The target is an IrrE N-terminal-like domain-containing protein from Bacteroidota, possibly a single domain of it: MTKTIKNGQELAQAVVEQYGTTDPFLLAELAGIKVDYARWHPLSWGEYDSRSRSICLNLNAPIPLTEVLGHELGHYFAGEMMGRKCKRDEELIAGDFVQQLQFYCLSSNG

The starting binder is a 125-residue nanobody: QVQLVESGGGSVQAGGSLRLSCAASGSISDFRALGWFRQAPGKEREGVAALHLSYGAPYYADSVKGRFTVSLDNAKNTVYLQMNSLKPEDTALYYCAAKPRRSYGDSGSPDIDYWGQGTQVTVSA

The two are predicted to dock like this:
Amino acid sequence: MTKTIKNGQELAQAVVEQYGTTDPFLLAELAGIKVDYARWHPLSWGEYDSRSRSICLNLNAPIPLTEVLGHELGHYFAGEMMGRKCKRDEELIAGDFVQQLQFYCLSSNG
Amino acid sequence: QVQLVESGGGSVQAGGSLRLSCAASGSISDFRALGWFRQAPGKEREGVAALHLSYGAPYYADSVKGRFTVSLDNAKNTVYLQMNSLKPEDTALYYCAAKPRRSYGDSGSPDIDYWGQGTQVTVSA
């Protein structure tokens, strides 16, 4: 019986178990997600397009692009592993997902 | 339907301070990002400061870093721009802007969905 994923923390756990990495760029590669770059206004740091299976990252973002990519991958994996959610829940799931990936990364360093 | 209403603009001498407010008609939790843009006469609109509600750090344009602070009050559905050490080159019409949360499966877009009417800031030498 497969484990039901209920939140972004459990989503991150399932993704790391499946792909064997916490690195968002390697996760994108292994998941077949195209990563592109642009310079946009500051309200858009990254955009995921499920139709083209691509993520575009804003080079002007004030945080590491790995964090932006992790957030957008949260949208992708939530759709693939949890089914479609309302837009508010999915944004919270994506945020928790990237925070959990960062936690794993810091724990493995320490 | 979301409305954004700016206030707090005015005239000030160089070195002075102003605080802009942007009240949103809906819940702030319905947005993924809110922020401030400005446009001086004869110039293109530029981003000044922004908050992403899922990320931990604000954005600031290089020209305002250390002088401007963007913040959010969820209880009041209001985003603020505290402007200190104002310079004549900060003179502009300041706009509040917002992007709504989007569901998984929608095509992503950098377009901005909601704009306020603008509030004028004038800084005298």

The site on the target combines a largely hydrophobic loop (Trp40 to Trp45), a short strand (Gly46 to Asp49) and helices rich in charged residues, including Glu72, Lys87, Arg88 and Glu91. The nanobody meets it with all three CDR loops and framework residue Phe37. Numbering runs sequentially along each chain, with no antibody scheme.

All structures here, and all verdicts on binding, are computed rather than measured. Each round tests a substitution against the reference, the best design so far.

## Round 1: Ala98

What happens with A98T, at the base of CDR3?

Prediction: binding is greatly reduced. Ala98 only grazes the target's Leu43, yet with threonine no reliable complex is modelled. The branched side chain may crowd the foot of the loop, though so slight a contact cannot settle the cause.

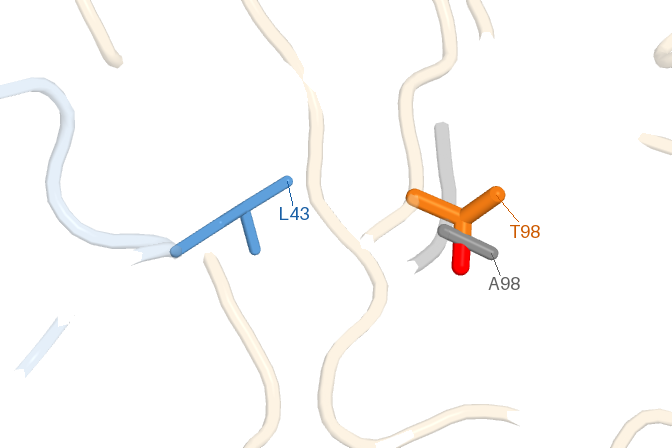
A98T near target Leu43, with the old side chain in gray, the new one in orange and target residues in blue. Each close-up shows one of several predicted models, with close polar atoms joined by dashes; some don't hold up in repeat predictions, and the text doesn't count them.

## Round 2: Ala33

How does A33S fare in CDR1?

Prediction: binding is essentially unchanged. Ala33 rests against the target's Leu43. Serine keeps that contact and adds a hydrogen bond to the Leu43 backbone, which may only repay the cost of taking a hydroxyl out of water. The reference keeps alanine.

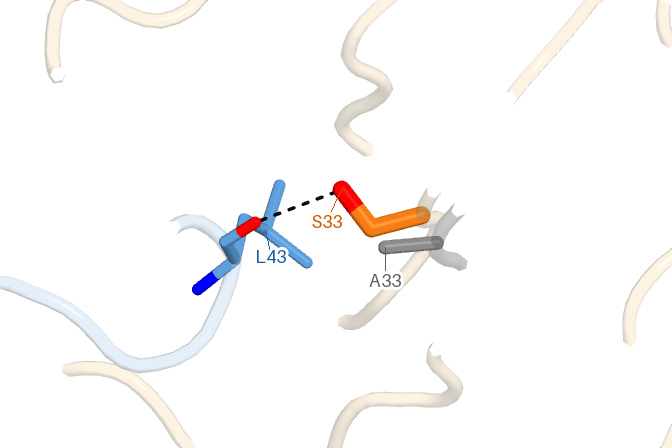
A33S beside target Leu43.

## Round 3: Gly108

What does G108K do in CDR3?

Prediction: the substitution is expected to reduce affinity sharply. Gly108 lies lightly against the target's Glu47 and Tyr48, and the lysine variant has no dependable bound structure. Despite the nearby acid, the loop may need glycine's small size or backbone freedom here.

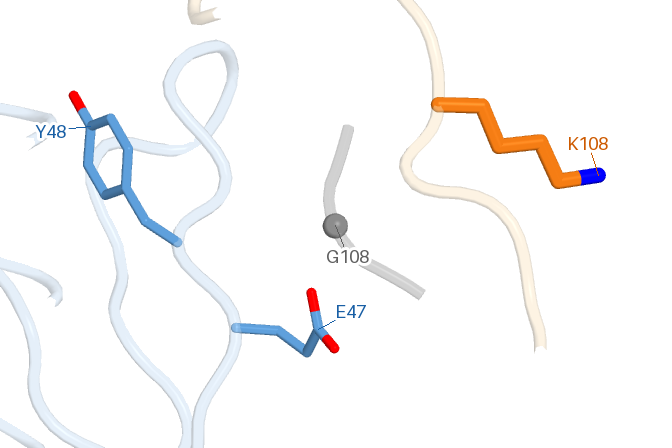
G108K near target Glu47 and Tyr48, with the variant laid onto the earlier design's pose.

## Round 4: Gly105

And G105Y, in the same loop?

Prediction: binding is improved, and this variant becomes the reference. Gly105 makes a backbone hydrogen bond to the target's Ser50, whereas tyrosine lies against Arg84, a pairing that suits an aromatic ring.

Elsewhere, the binder's Asp30 and Asp106 gain salt bridges to target Arg88 and Lys87, respectively, while its Ser107 loses a hydrogen bond to Asp49. The benefit may come from this rearrangement as well as from the ring.

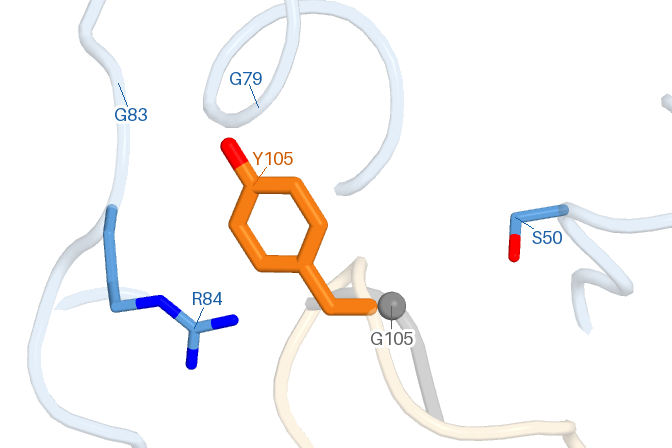
G105Y with target Ser50, Gly79, Gly83 and Arg84.

## Round 5: Asp30

What follows from D30H in CDR1?

Prediction: binding stays about level, so aspartate remains. Histidine gives up the salt bridge to the target's Arg88 and finds no steady partner. The binder also loses its Ser29 hydrogen bond to Arg88 and its Asp106 bridge to Lys87, while Ser103 gains contact with Lys87. These polar links seem to contribute little overall, perhaps because water competes for them.

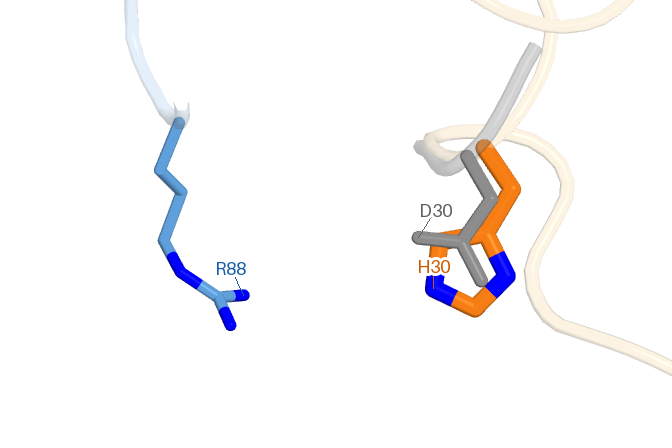
D30H near target Arg88.

## Round 6: Ser109

How does CDR3 respond to S109V?

Prediction: binding is reduced. Ser109 hydrogen-bonds through its backbone to the target's Glu47, while valine makes no lasting contact. The binder's Gly108 loses its backbone pairing with Tyr48, and Ser29 and Asp30 let go of Arg88.

New contacts from binder Ser103 and Tyr105 to target Lys87, and from Tyr105 to Gly83, do not compensate. Valine's branching may pull the loop out of line with the target strand.

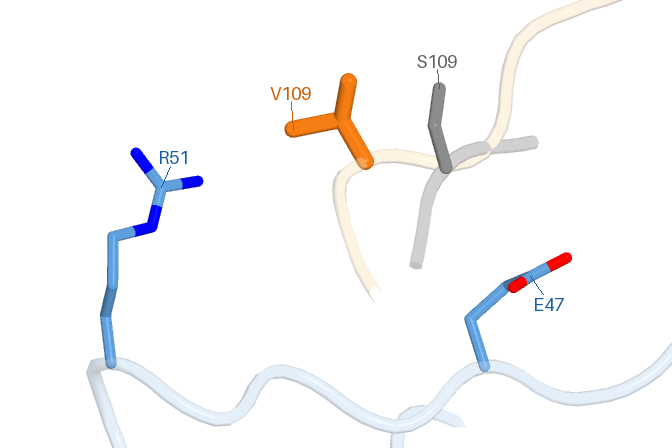
S109V near target Glu47 and Arg51.

## Round 7: Tyr59

What is the effect of Y59L in CDR2?

Prediction: a large drop in affinity is expected. Tyr59 sits against the target's Pro42, and with leucine the complex can no longer be modelled with confidence. Aromatic rings stack well on proline, so the flat face probably matters more than hydrophobicity alone.

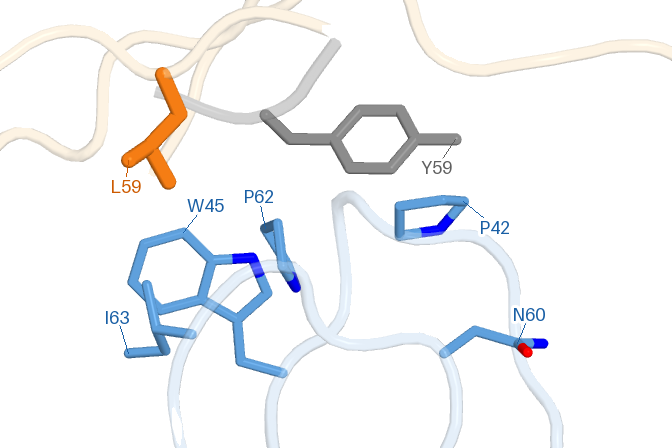
Y59L with target Pro42, Trp45, Asn60, Pro62 and Ile63.

## Round 8: Arg101

What about R101L in CDR3?

Prediction: the substitution is expected to enhance affinity, and it joins G105Y in the reference. At this stage Arg101 touches only the target's Glu91, without a salt bridge. Leucine contacts Lys87, Arg88 and Glu91. It plausibly fits against the nonpolar stems of these side chains while removing a positive charge from beside two others.

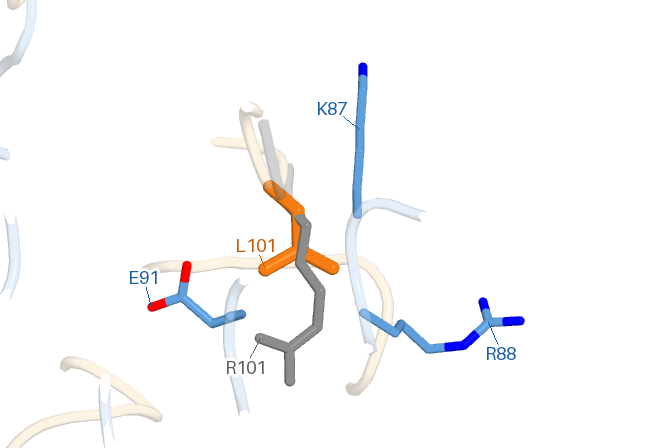
R101L with target Lys87, Arg88 and Glu91.

## Round 9: Ser107

Where does S107K in CDR3 leave the design?

Prediction: binding is about the same, and serine stays. In the current reference, Ser107 hydrogen-bonds to the target's Asp49 and Arg51. Lysine loses both bonds and lies along Arg51, bringing like charges close. The contacts do not explain why this costs so little, although a flexible side chain may turn its charge toward water.

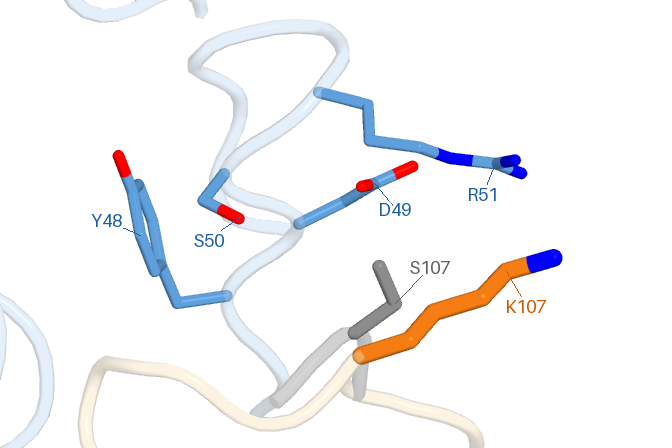
S107K with target Tyr48, Asp49, Ser50 and Arg51.

## Round 10: Pro58

What does P58T bring to CDR2?

Prediction: binding is improved, so the reference takes on this substitution too. Pro58 just brushes the target's Pro62, and threonine does little more, brushing Trp45 as well.

The larger changes lie elsewhere. The binder's Tyr55 gains contact with target Val68 and a hydrogen bond to Glu72, and its Arg32 swaps a salt bridge with Glu47 for one with Glu72. Binder Ser109 loses its bond to Glu47. Removing proline's backbone constraint may let CDR2 settle against the helix.

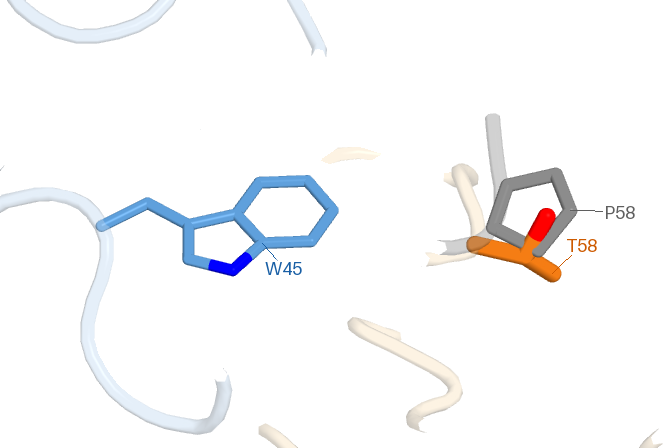
P58T near target Trp45.

## Round 11: Lys99

How does K99F play out in CDR3?

Prediction: binding is strongly reduced. Lys99 runs along the target's Leu43 and Ser44 and forms a salt bridge with Glu47. Phenylalanine yields no trustworthy pose. It cannot pair with the acid, and its rigid ring may not fit a space suited to a slender chain.

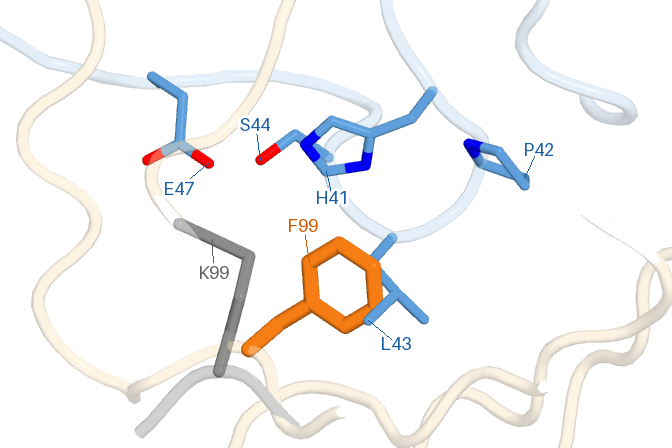
K99F with target His41, Pro42, Leu43, Ser44 and Glu47, with the variant laid onto the earlier design's pose.

## Round 12: Pro110

What comes of P110E, later in CDR3?

Prediction: the substitution is expected to reduce affinity. Pro110 leans on the target's Trp40 and makes a backbone hydrogen bond to His41, whereas glutamate holds no steady contact. The binder also loses hydrogen bonds from Arg32 to Gly46 and from Ser107 to Asp49 and Arg51. Proline probably both shapes the loop and gives the tryptophan a nonpolar partner.

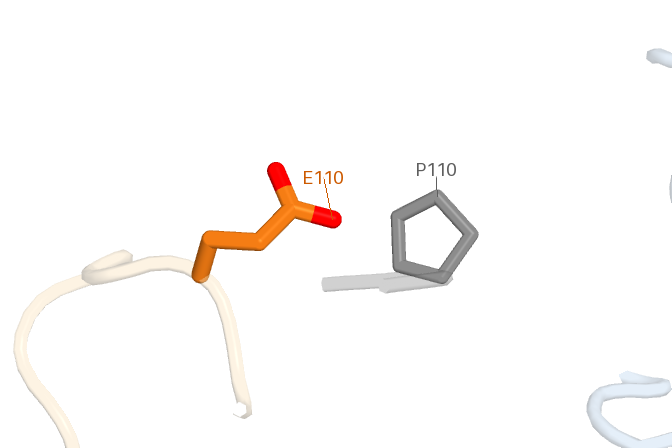
P110E, with the old binder laid onto the new pose and no target residue close enough to be drawn.

## Round 13: Leu34

How is L34Y received in CDR1?

Prediction: binding is effectively unchanged, and leucine is retained. Both residues have only marginal contact with the target's Leu43. The binder's Ser54 gains a backbone hydrogen bond to His71 while its Arg32 loses one to Gly46, an exchange that may roughly balance.

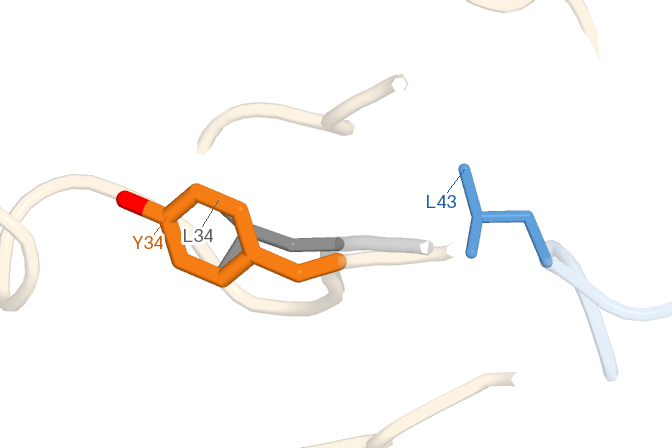
L34Y near target Leu43.

## Round 14: Asp106

What is the result of D106E in CDR3?

Prediction: affinity shows no clear shift, so the reference stands. Glutamate preserves the salt bridge to the target's Lys87 but drops the backbone hydrogen bond to Ser50. Binder Tyr105 gains a bond to the Arg84 backbone, while Lys99 loses its bridge to Glu47 and Ser107 its bond to Arg51. The loop appears to accommodate either acid.

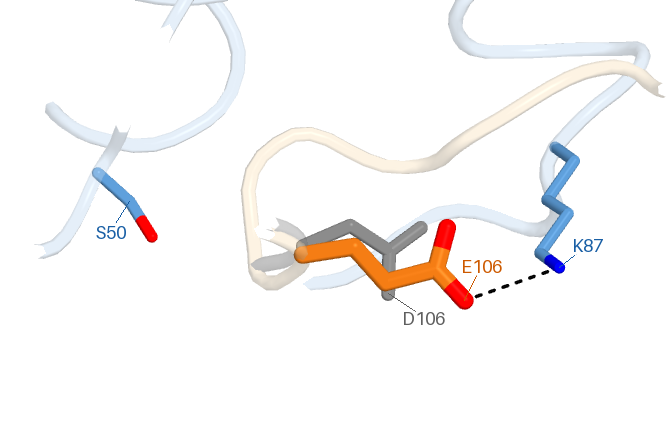
D106E with target Ser50 and Lys87.

## Round 15: His52

What does H52F do in CDR2?

Prediction: binding is greatly reduced. His52 contacts the target's Trp45, and phenylalanine extends this to Pro42 and Leu43, while binder Ser54 gains contact with Glu91. However, the binder's Tyr55 loses its links to Val68 and Glu72, and Arg32 its bond to Gly46. The larger, nonpolar ring may add local contact at the price of displacing its neighbors.

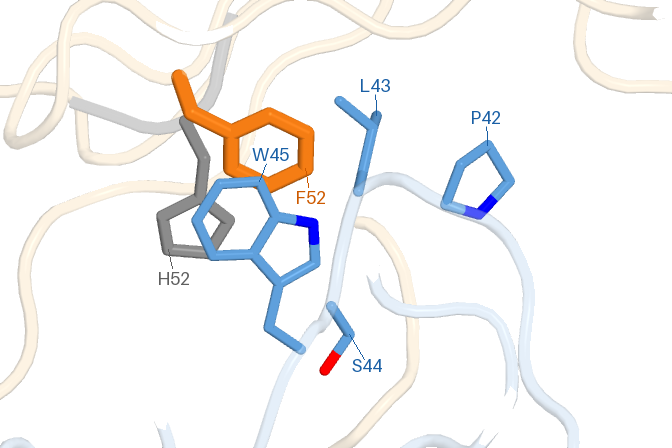
H52F with target Pro42, Leu43, Ser44 and Trp45.

## Round 16: Ser103

What happens with S103T in CDR3?

Prediction: binding is unchanged, and the reference keeps serine. Threonine retains the contact with the target's Lys87 and also reaches Glu90. The binder's Ser109 regains its backbone bond to Glu47, while Asp106 loses its bridge to Lys87. There seems to be room for the extra methyl group, but no net benefit.

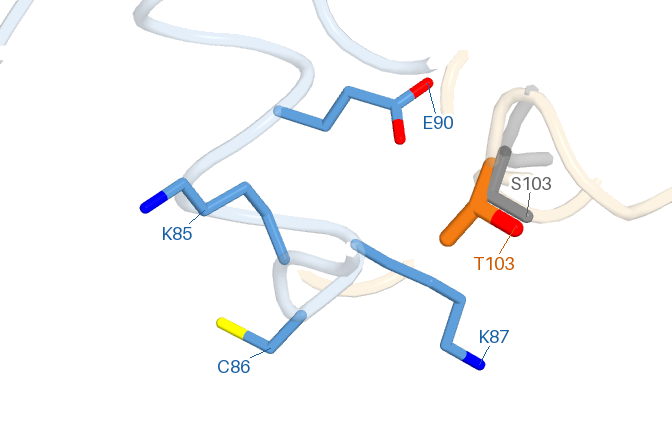
S103T with target Lys85, Cys86, Lys87 and Glu90.

## What this target wants

The best design carries P58T/R101L/G105Y. Its interface is modelled with confidence, and its predicted binding is much improved over the start.

Its sequence is: QVQLVESGGGSVQAGGSLRLSCAASGSISDFRALGWFRQAPGKEREGVAALHLSYGATYYADSVKGRFTVSLDNAKNTVYLQMNSLKPEDTALYYCAAKPLRSYYDSGSPDIDYWGQGTQVTVSA

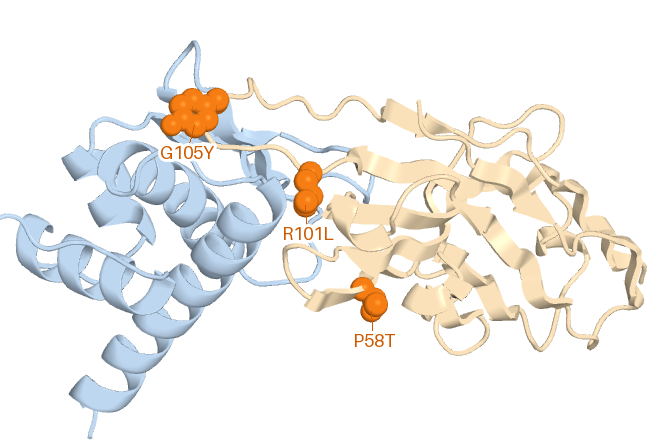
The final complex, with the target in pale blue, the binder in pale orange and side chains that differ from the start as orange spheres.

Against the target's Trp40 to Trp45 loop, the predictions favor a close fit: binder Tyr59 on Pro42, His52 on Trp45, Pro110 on Trp40, and the slim, positive Lys99 passing Leu43 toward Glu47. Along the target strand, they favor keeping the binder's small Gly108 and Ser109.

At the charged end of the site, the predictions favor nonpolar or aromatic surface, with binder Leu101 against Lys87, Arg88 and Glu91, and Tyr105 against Arg84. Threonine is preferred to proline at binder position 58, apparently for its effect on nearby contacts. The binder's Arg32, Phe37, Tyr55 and Tyr104 also make substantial contacts, but their importance is untested.

Binder positions 30, 33, 34, 103, 106 and 107 tolerate the substitutions tried, so one salt bridge or hydrogen bond more or less is a poor guide. The predictions argue against extra bulk at 52, 98 and 108, branching at 109, an acid at 110, and replacing Tyr59 with leucine or Lys99 with phenylalanine, even where the new residue seems to offer more contact.